# A Nanobody on the HMG Box Domain-Containing Protein of Acrobeloides nanus

The target is an HMG box domain-containing protein from Acrobeloides nanus; HMG boxes are small helical domains, many of which bind DNA. The binder is a nanobody, a single antibody domain that reaches its target mainly through three loops, CDR1, CDR2 and CDR3. Every structure and every binding outcome here is a computed estimate, and none has been tested at the bench.

Target sequence: MVRVKFVATNKNDSSTPGTSQLKLISKKPLPPKGAYKYWYDEHYKENFQHAQMIRKTKDNWDAYFAKRCQHLYERLKPEEKAKYKKLAEDDMARFLKEHAAFQKEQEQKEQDITNTEKNE

Starting design: QVQLVETGGGLVQPGGSLRLSCTASGFTIGGYFMTWYRQAPGKQRELVAVIDSSGSTSNYTDSVRGRFTISRDNTKNMVYLQMNSLKPEDTAVYYCNVLNSDSWGQGTQVTVSS

Folding the sequences together gives this model.
């Protein structure tokens, strides 16, 4: 299931601005990460190891692990959740900024095509 | 069949309010970030608001911040956009979508005019 496109940002590798600019402007921004995803990723190794010590069967492991992690997250203290909510807020702000830039680049591409057709 | 249906648009005076609804069918929205976009005549569709899968975090484009509120009810499979202090510049067709989806519904027309 591929719903997220990786951002291919090679801005630092650009040695020829015109050529690099043409390749870089076609990528959609990465979707934002939510608070649960930030917590999940940070605690994944620890939570995985603990779950393995408790559960002896492999049947339905993915569902078991997902439910266990959701339960652990929901029991976090408010101040711990606040940390991850802030991370999620910052990433959503990043996404909005990058999406606006991407949209502006797509509008410029359409205008450039229209101008070329007019002169031909 | 996967569908998102927008309702609640209409004609309203400047300063007025509207509440848009988005009903999803054929899938559950609970695992997805949801969005509202709008498209004014002659312009490209632009992002208005985004909300995470649980509803705990949301954000807005600058032109609507403080006036619009995105929300969701995962148990009803619905997304909402409360629009207050409406301006003529908010006139557009409004679309609900899953984040990063290229599949659009018909939208709902919002017209803000004296």
């Amino acid at each position: 299931m591929v719903r997220v496109k990786f951002v291919a940002t090679n801005k630092n590798d650009s040695s020829t601005p015109g050529t690099s600019q043409l390749k870089l402007i076609s990528k959609k921004p990465l979707p934002p990460k939510g608070a649960y995803k930030y917590w999940y990723d940070e605690h994944y190794k620890e939570n995985f190891q603990h779950a393995q010590m408790i559960r002896k069967t492999k049947d339905n492991w993915d569902a078991y692990f997902a439910k266990r992690c959701q339960h652990l997250y929901e029991r976090l203290k408010p101040e711990e959740k606040a940390k991850y909510k802030k991370l999620a807020e910052d990433d959503m702000a990043r996404f909005l900024k990058e999406h606006a830039a991407f949209q502006k680049e797509q509008e410029q591409k359409e205008q450039d095509i229209t101008n070329t057709e007019k002169n031909e | 069949q996967v569908q998102l249906v927008e309702t609640g648009g209409g004609l309203v005076q400047p300063g007025g309010s509207l509440r848009l609804s988005c009903t999803a069918s054929g899938f559950t929205i609970g695992g997805y970030f949801m969005t509202w976009y709008r498209q004014a005549p002659g312009k490209q569709r632009e992002l208005v608001a985004v909300i995470d899968s649980s509803g705990s975090t949301s954000n807005y484009t600058d032109s609507v911040r403080g006036r619009f509120t995105i929300s969701r009810d995962n148990t009803k499979n619905m997304v909402y956009l409360q629009m207050n202090s409406l301006k003529p510049e908010d006139t557009a067709v409004y679309y609900c979508n899953v984040l990063n989806s290229d599949s659009w519904g018909q939208g709902t027309q919002v017209t803000v005019s004296s």

How does the starting design sit? In the model it faces two surfaces of the target: a loop rich in prolines, from K28 to G34, and a helical stretch whose contacts run from A88 to E110. CDR1 places F33 on the target's P32 and M92. CDR2 lays V50, T57 and N59 along the helix around M92. CDR3 sets L99 against P31, P32 and F95, while D102 forms a salt bridge with K28. The framework helps too: L47 and Y37 pack on H99, Y37 also hydrogen bonds to it, and Q44 and R45 reach the polar stretch from Q103 to E110.

This design is the first baseline. A mutant replaces it only if binding is predicted to improve, and each later mutant is built on the baseline of the moment.

## CDR3 and CDR1 at the edges of the loop

What verdict would you give D102P for binding the target? D102 is the CDR3 residue in the binder that pairs its negative charge with the target's K28.

Result: Unfavourable; binding is predicted to go down by a wide margin, and the baseline stays. The model finds no reliable placement for the mutant, so no new contacts can be read. Proline carries no charge to offer K28, which may be part of the problem.

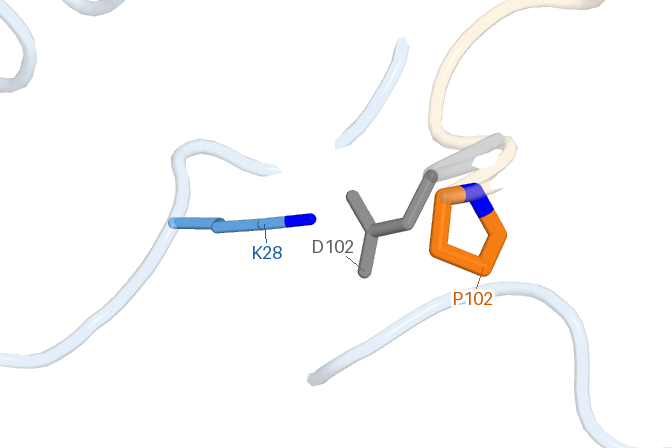
Close-up of D102P, with the mutant laid onto the earlier design's pose: old side chain gray, new one orange, target residue K28 blue. The close-ups each come from a single predicted structure, whose polar contacts are dashed; a bond that most other predictions lack is treated as absent in the text.

Is the target predicted to be bound less tightly after G31T? G31 sits in CDR1 and has no steady contact with the target.

Result: No, about equally tightly, by prediction. The baseline is unchanged. T31 makes no steady contact either, so the small added side chain probably has nothing to work on.

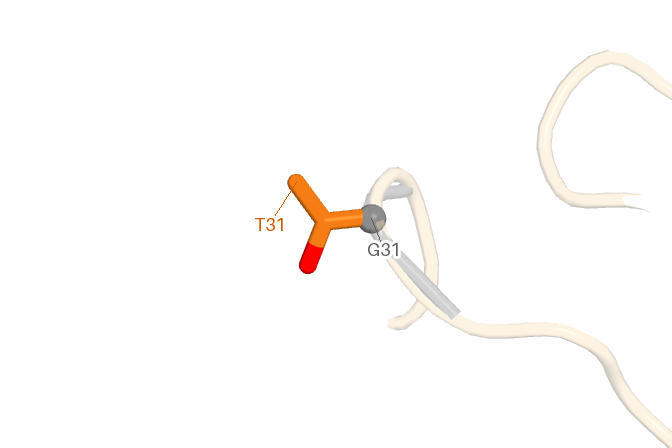
Close-up of G31T, with the old binder laid onto the new pose; no target residue is close enough to be drawn.

## CDR2 along the helix

If V50Y and N59L were adopted together, would the pair be worth keeping for binding purposes? Both residues lie in CDR2: V50 packs on the target's M92, and N59 on M92 and L96.

Result: No, binding is predicted to decline sharply with them, and neither is kept. The modelled interface is too uncertain to describe. Tyrosine is much bulkier than valine, and leucine lacks asparagine's polar group; either change could hurt, and this mutant cannot say which does.

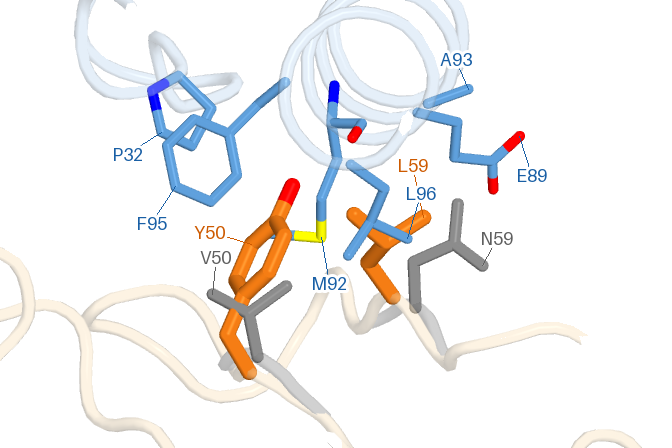
Close-up of V50Y and N59L, with the mutant laid onto the earlier design's pose, near target residues P32, E89, M92, A93, F95 and L96.

Could you say whether the T57S substitution tends to improve or spoil binding to the target? T57, also in CDR2, packs on the target's A88, E89 and M92.

Result: It tends to spoil it, and the predicted loss is large. The baseline holds. No dependable pose emerges. Serine keeps the hydroxyl but drops a methyl group, so the likely cost is lost greasy contact with A88 and M92, though the drop seems big for so small an edit.

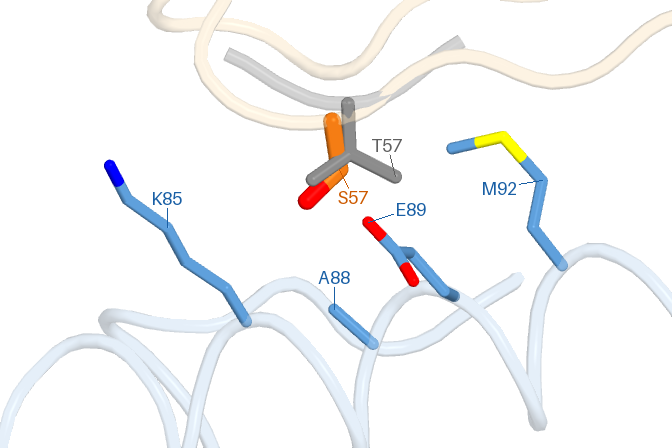
Close-up of T57S, with target residues K85, A88, E89 and M92.

What verdict would you give N59D for binding the target? N59 is the CDR2 residue resting on the target's M92 and L96, here edited on its own.

Result: Unfavourable; predicted binding falls a long way, and the edit is dropped. The model cannot place this mutant with confidence. Aspartate is close to asparagine in size but brings a negative charge, which is probably unwelcome beside two hydrophobic residues and close to the target's acidic E89.

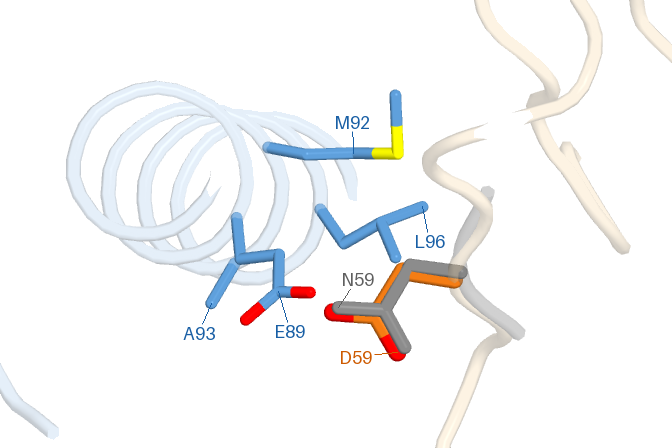
Close-up of N59D, with target residues E89, M92, A93 and L96.

Is the target predicted to be bound less tightly after Y32Q and D52N together? Y32 in CDR1 has no steady target contact, and D52 in CDR2 only grazes the target's M92.

Result: Yes, much less tightly, according to the prediction, so the baseline remains. The pose is unreliable. The earlier contacts do not explain so large a drop. One edit removes an aromatic ring and the other a negative charge, and their effects cannot be separated here.

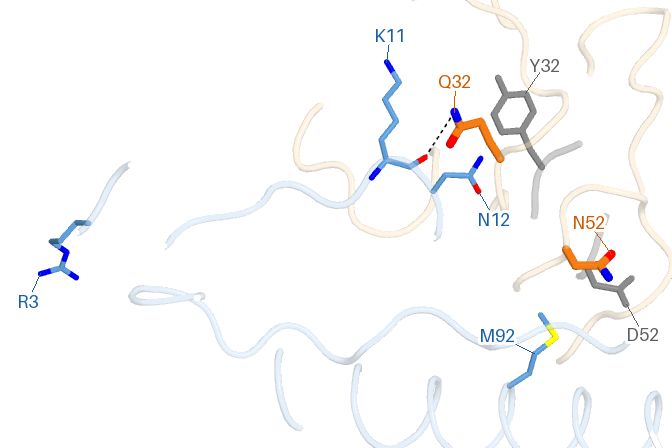
Close-up of Y32Q and D52N, with target residues R3, K11, N12 and M92.

## CDR1 and CDR3 around the proline loop

If F33S were adopted, would it be worth keeping for binding purposes? F33 in CDR1 packs on the target's P32 and M92, bridging loop and helix.

Result: No, binding is expected to decline with it, and F33 stays in the baseline. The model gives no trustworthy view of S33 at the interface. Serine is small and polar, so it probably cannot replace the broad hydrophobic face of phenylalanine.

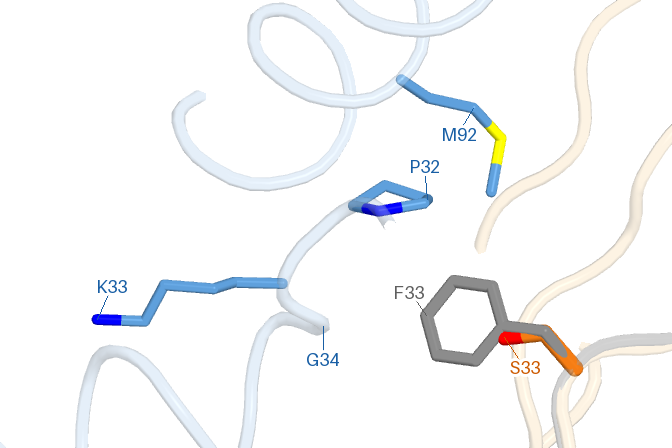
Close-up of F33S, with the mutant laid onto the earlier design's pose, near target residues P32, K33, G34 and M92.

Does the D102W substitution tend to improve or spoil binding to the target? D102 is still the salt-bridge partner of the target's K28.

Result: It tends to spoil it, with a large predicted loss, and the baseline is untouched. Once more the mutant has no settled pose. Tryptophan is uncharged, as proline is, and far larger than aspartate, so both lost charge and added bulk are plausible causes.

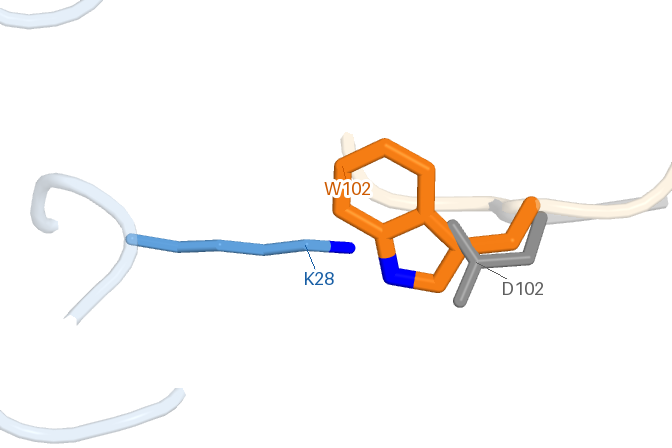
Close-up of D102W, with the mutant laid onto the earlier design's pose, near target residue K28.

What verdict would you give N100Y for binding the target? N100, in CDR3, makes only light contact with the target's K28 and P31.

Result: Favourable; binding is predicted to go up, and Y100 joins the baseline. The new side chain packs on K28, P29, P31 and F95 and hydrogen bonds to the backbone of P29. A large aromatic ring with a hydroxyl likely suits this proline-rich surface. The salt bridge between D102 and K28 disappears, yet the mutant is still favoured, so losing that bridge may not by itself account for the failures at 102.

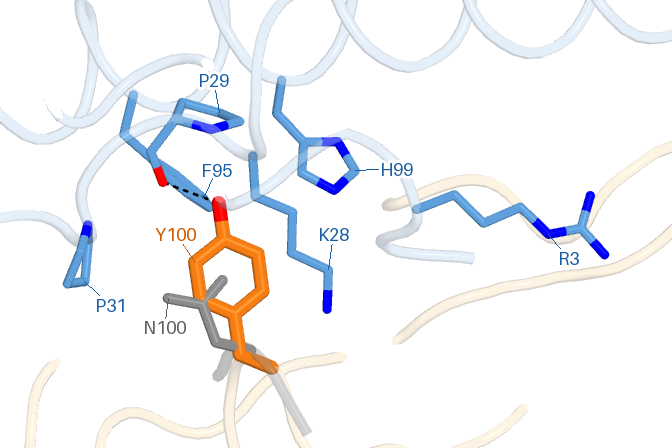
Close-up of N100Y, with target residues R3, K28, P29, P31, F95 and H99.

## CDR2 around M92

Is the target predicted to be bound less tightly after I51K? I51 in CDR2 touches the target's M92 only lightly.

Result: Yes, far less tightly, the model predicts, and the edit is not carried forward. No confident interface remains to inspect. Lysine swaps a greasy side chain for a long charged one, which probably fits poorly in this position, although the slight original contact does not fully explain the scale of the loss.

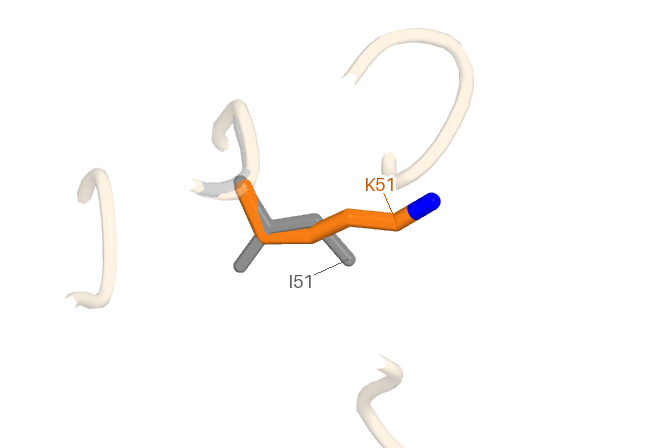
Close-up of I51K, with the mutant laid onto the earlier design's pose; no target residue is close enough to be drawn.

If V50L and S53N were adopted together, would they be worth keeping for binding purposes? In the current baseline V50 packs on the target's M92 and L96, while S53, also in CDR2, has no steady contact.

Result: Yes, binding is predicted to improve with them, and both enter the baseline. L50 packs on M92, F95 and L96, a slightly longer greasy side chain reaching one more hydrophobic neighbour. N53 still touches nothing steadily. Elsewhere L47 gains F95, N59 gains a hydrogen bond to the backbone of E89, and Y100 loses P31. The contacts point towards L50, but the edits are not tested apart.

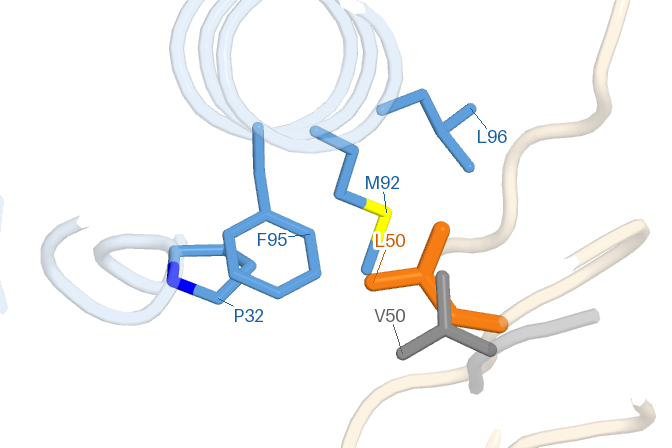
Close-up of V50L, with target residues P32, M92, F95 and L96.

Would you expect the N59W substitution to improve or spoil binding to the target? N59 now packs on the target's M92 and L96 and hydrogen bonds to the backbone of E89.

Result: It tends to spoil it, by a large predicted margin, so N59 remains. The mutant's placement cannot be trusted. Tryptophan is much bigger than asparagine, and crowding is the likeliest trouble.

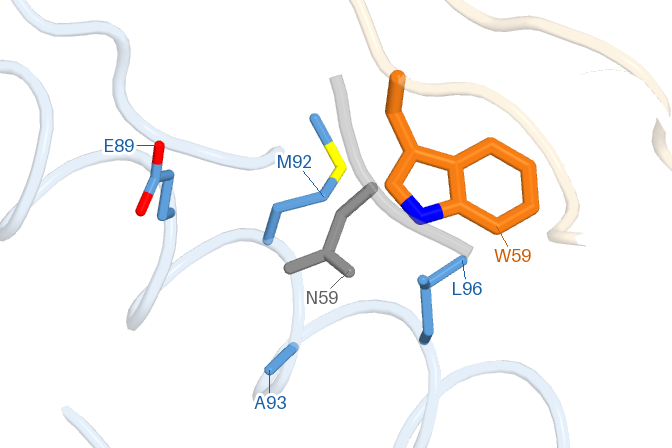
Close-up of N59W, with target residues E89, M92, A93 and L96.

What verdict would you give N59M for binding the target? The residue replaced is the same N59, with its packing on M92 and L96 and its hydrogen bond to E89's backbone.

Result: Unfavourable; binding is again predicted to go down steeply, and the baseline stands. This time there is a pose to read, though it shifts. M59 packs on E89, M92 and L96, but the hydrogen bond is gone, L47 loses F95 and L50 loses L96. Methionine's greasy chain keeps the local packing without asparagine's polar group, which may be what is missed.

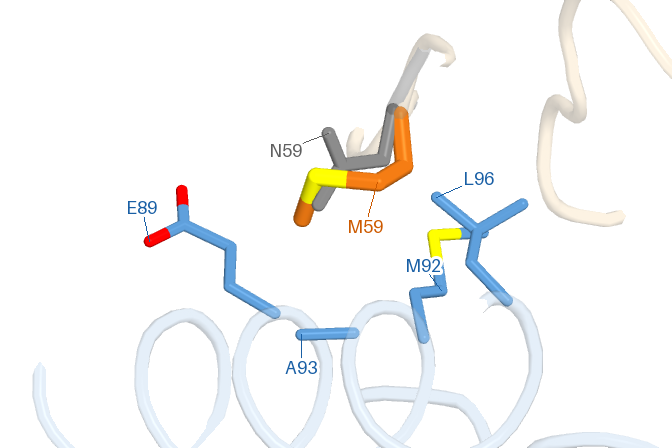
Close-up of N59M, with the old binder laid onto the new pose, near target residues E89, M92, A93 and L96.

Is the target predicted to be bound less tightly after D52W? D52 in CDR2 still does little more than brush the target's M92.

Result: Yes, much less tightly, by prediction, and D52 is retained. The model offers no firm pose. Tryptophan removes the negative charge and adds great bulk, and either could disturb the loop, but the contacts themselves give no clear reason.

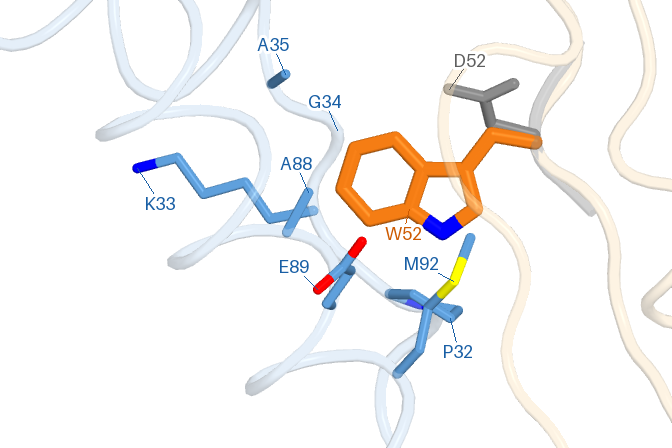
Close-up of D52W, with the mutant laid onto the earlier design's pose, near target residues P32, K33, G34, A35, A88, E89 and M92.

If T57I were adopted, would it be worth keeping for binding purposes? T57 packs on the target's A88, E89 and M92.

Result: Yes, binding is predicted to improve with it, and I57 becomes part of the baseline. It keeps those three contacts and adds K85. Isoleucine is larger and greasier than threonine, which probably suits A88 and M92. Q44 also gains a hydrogen bond to E110, and L99 and Y100 both gain packing on P31. In exchange, L47 loses F95, L50 loses L96 and N59 loses its hydrogen bond to E89's backbone, so that bond does not seem essential to a better prediction.

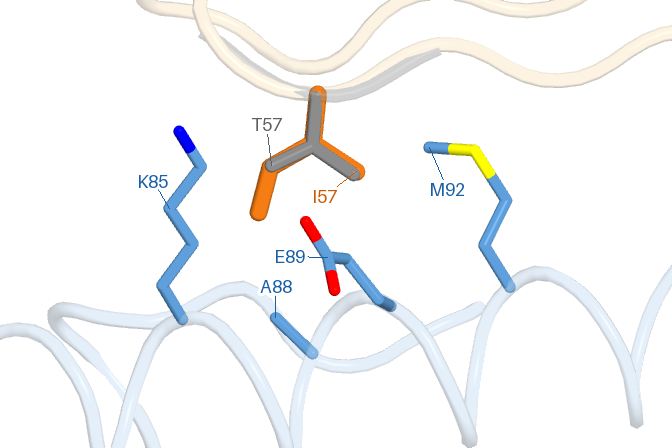
Close-up of T57I, with the old binder laid onto the new pose, near target residues K85, A88, E89 and M92.

Do F27L and L50Y, made together, tend to improve or spoil binding to the target? F27 in CDR1 has no steady target contact, and L50 packs on the target's M92 and F95.

Result: They tend to spoil it, with a large predicted drop, and the baseline keeps F27 and L50. The pose is not dependable. Tyrosine at 50 is bulkier and more polar than leucine, a plausible cause, but F27L may contribute as well.

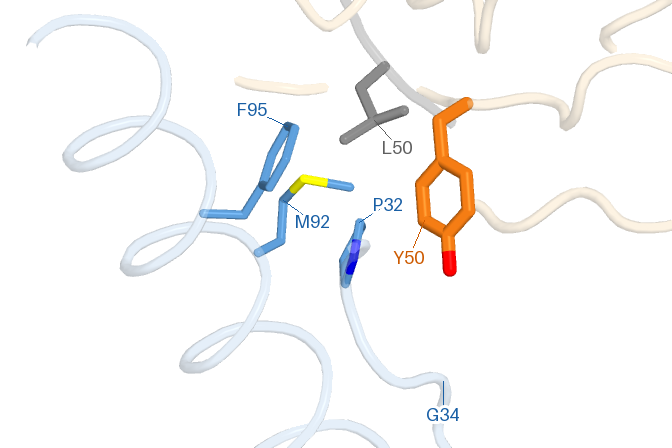
Close-up of L50Y, with target residues P32, G34, M92 and F95.

## CDR1 and CDR3 side by side

What verdict would you give Y32W and Y100H, made together, for binding the target? Y32 has no steady contact, while Y100 packs on the target's K28, P29, P31 and F95 and hydrogen bonds to the backbone of P29.

Result: Unfavourable; binding is predicted to go down, and neither edit is kept. The pose shifts. W32 still has no steady contact, and H100 packs only on P31, though Q44 now packs on E110. Histidine's smaller side chain probably covers less of the loop, but the part played by Y32W is unknown.

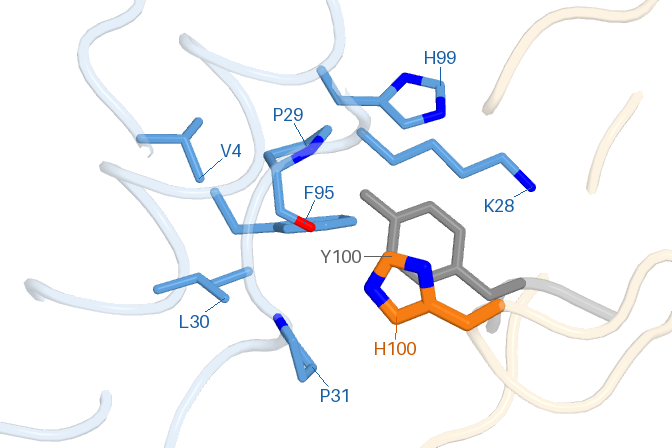
Close-up of Y100H, with target residues V4, K28, P29, L30, P31, F95 and H99.

## The whole interface

Which design stands at the end? It is the baseline carrying N100Y, V50L, S53N and T57I, predicted to bind far better than the start, with a confidently modelled interface.

Final design: QVQLVETGGGLVQPGGSLRLSCTASGFTIGGYFMTWYRQAPGKQRELVALIDNSGSISNYTDSVRGRFTISRDNTKNMVYLQMNSLKPEDTAVYYCNVLYSDSWGQGTQVTVSS

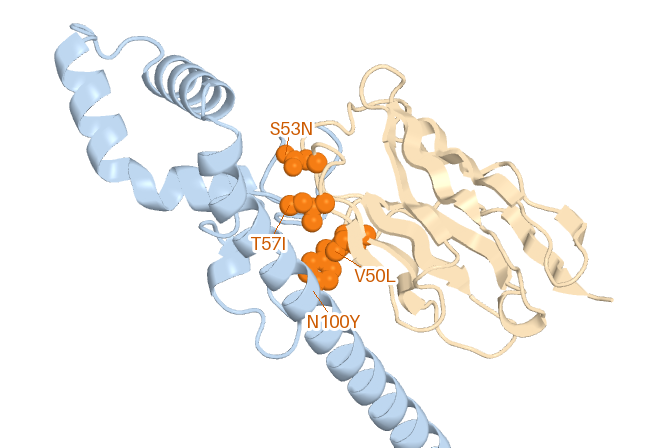
The whole final complex, with the target pale blue, the binder pale orange, and the side chains that differ from the start shown as orange spheres.

## What this target wants from a binder

Which positions carry the interface? In the final model, the binder's F33, L50, I57, N59, L99 and Y100 cover the target's proline loop and the helix around M92, while Y37, Q44, R45 and L47 extend the contact towards E110.

What should each position hold? The predictions favor a large aromatic at 100, where tyrosine covers K28, P29, P31 and F95. They favor a branched, greasy side chain at 57, since isoleucine does better than threonine and serine does worse. At 50 they lean towards leucine, although it arrives together with S53N. At 33, phenylalanine is preferred to serine, the only alternative tried. Asparagine at 59 outlasts aspartate, tryptophan and methionine, and leucine in a paired edit, so its modest size and uncharged polarity both seem to matter.

What is best avoided? The predictions count against lysine at 51, and against tyrosine at 50, though the latter appears only in paired edits. They also favor leaving D102 and D52 alone, even though their contacts do not fully explain why. Edits at 31 appear to matter little, judging by a single threonine. The framework contacts are never edited, so their importance remains an open question.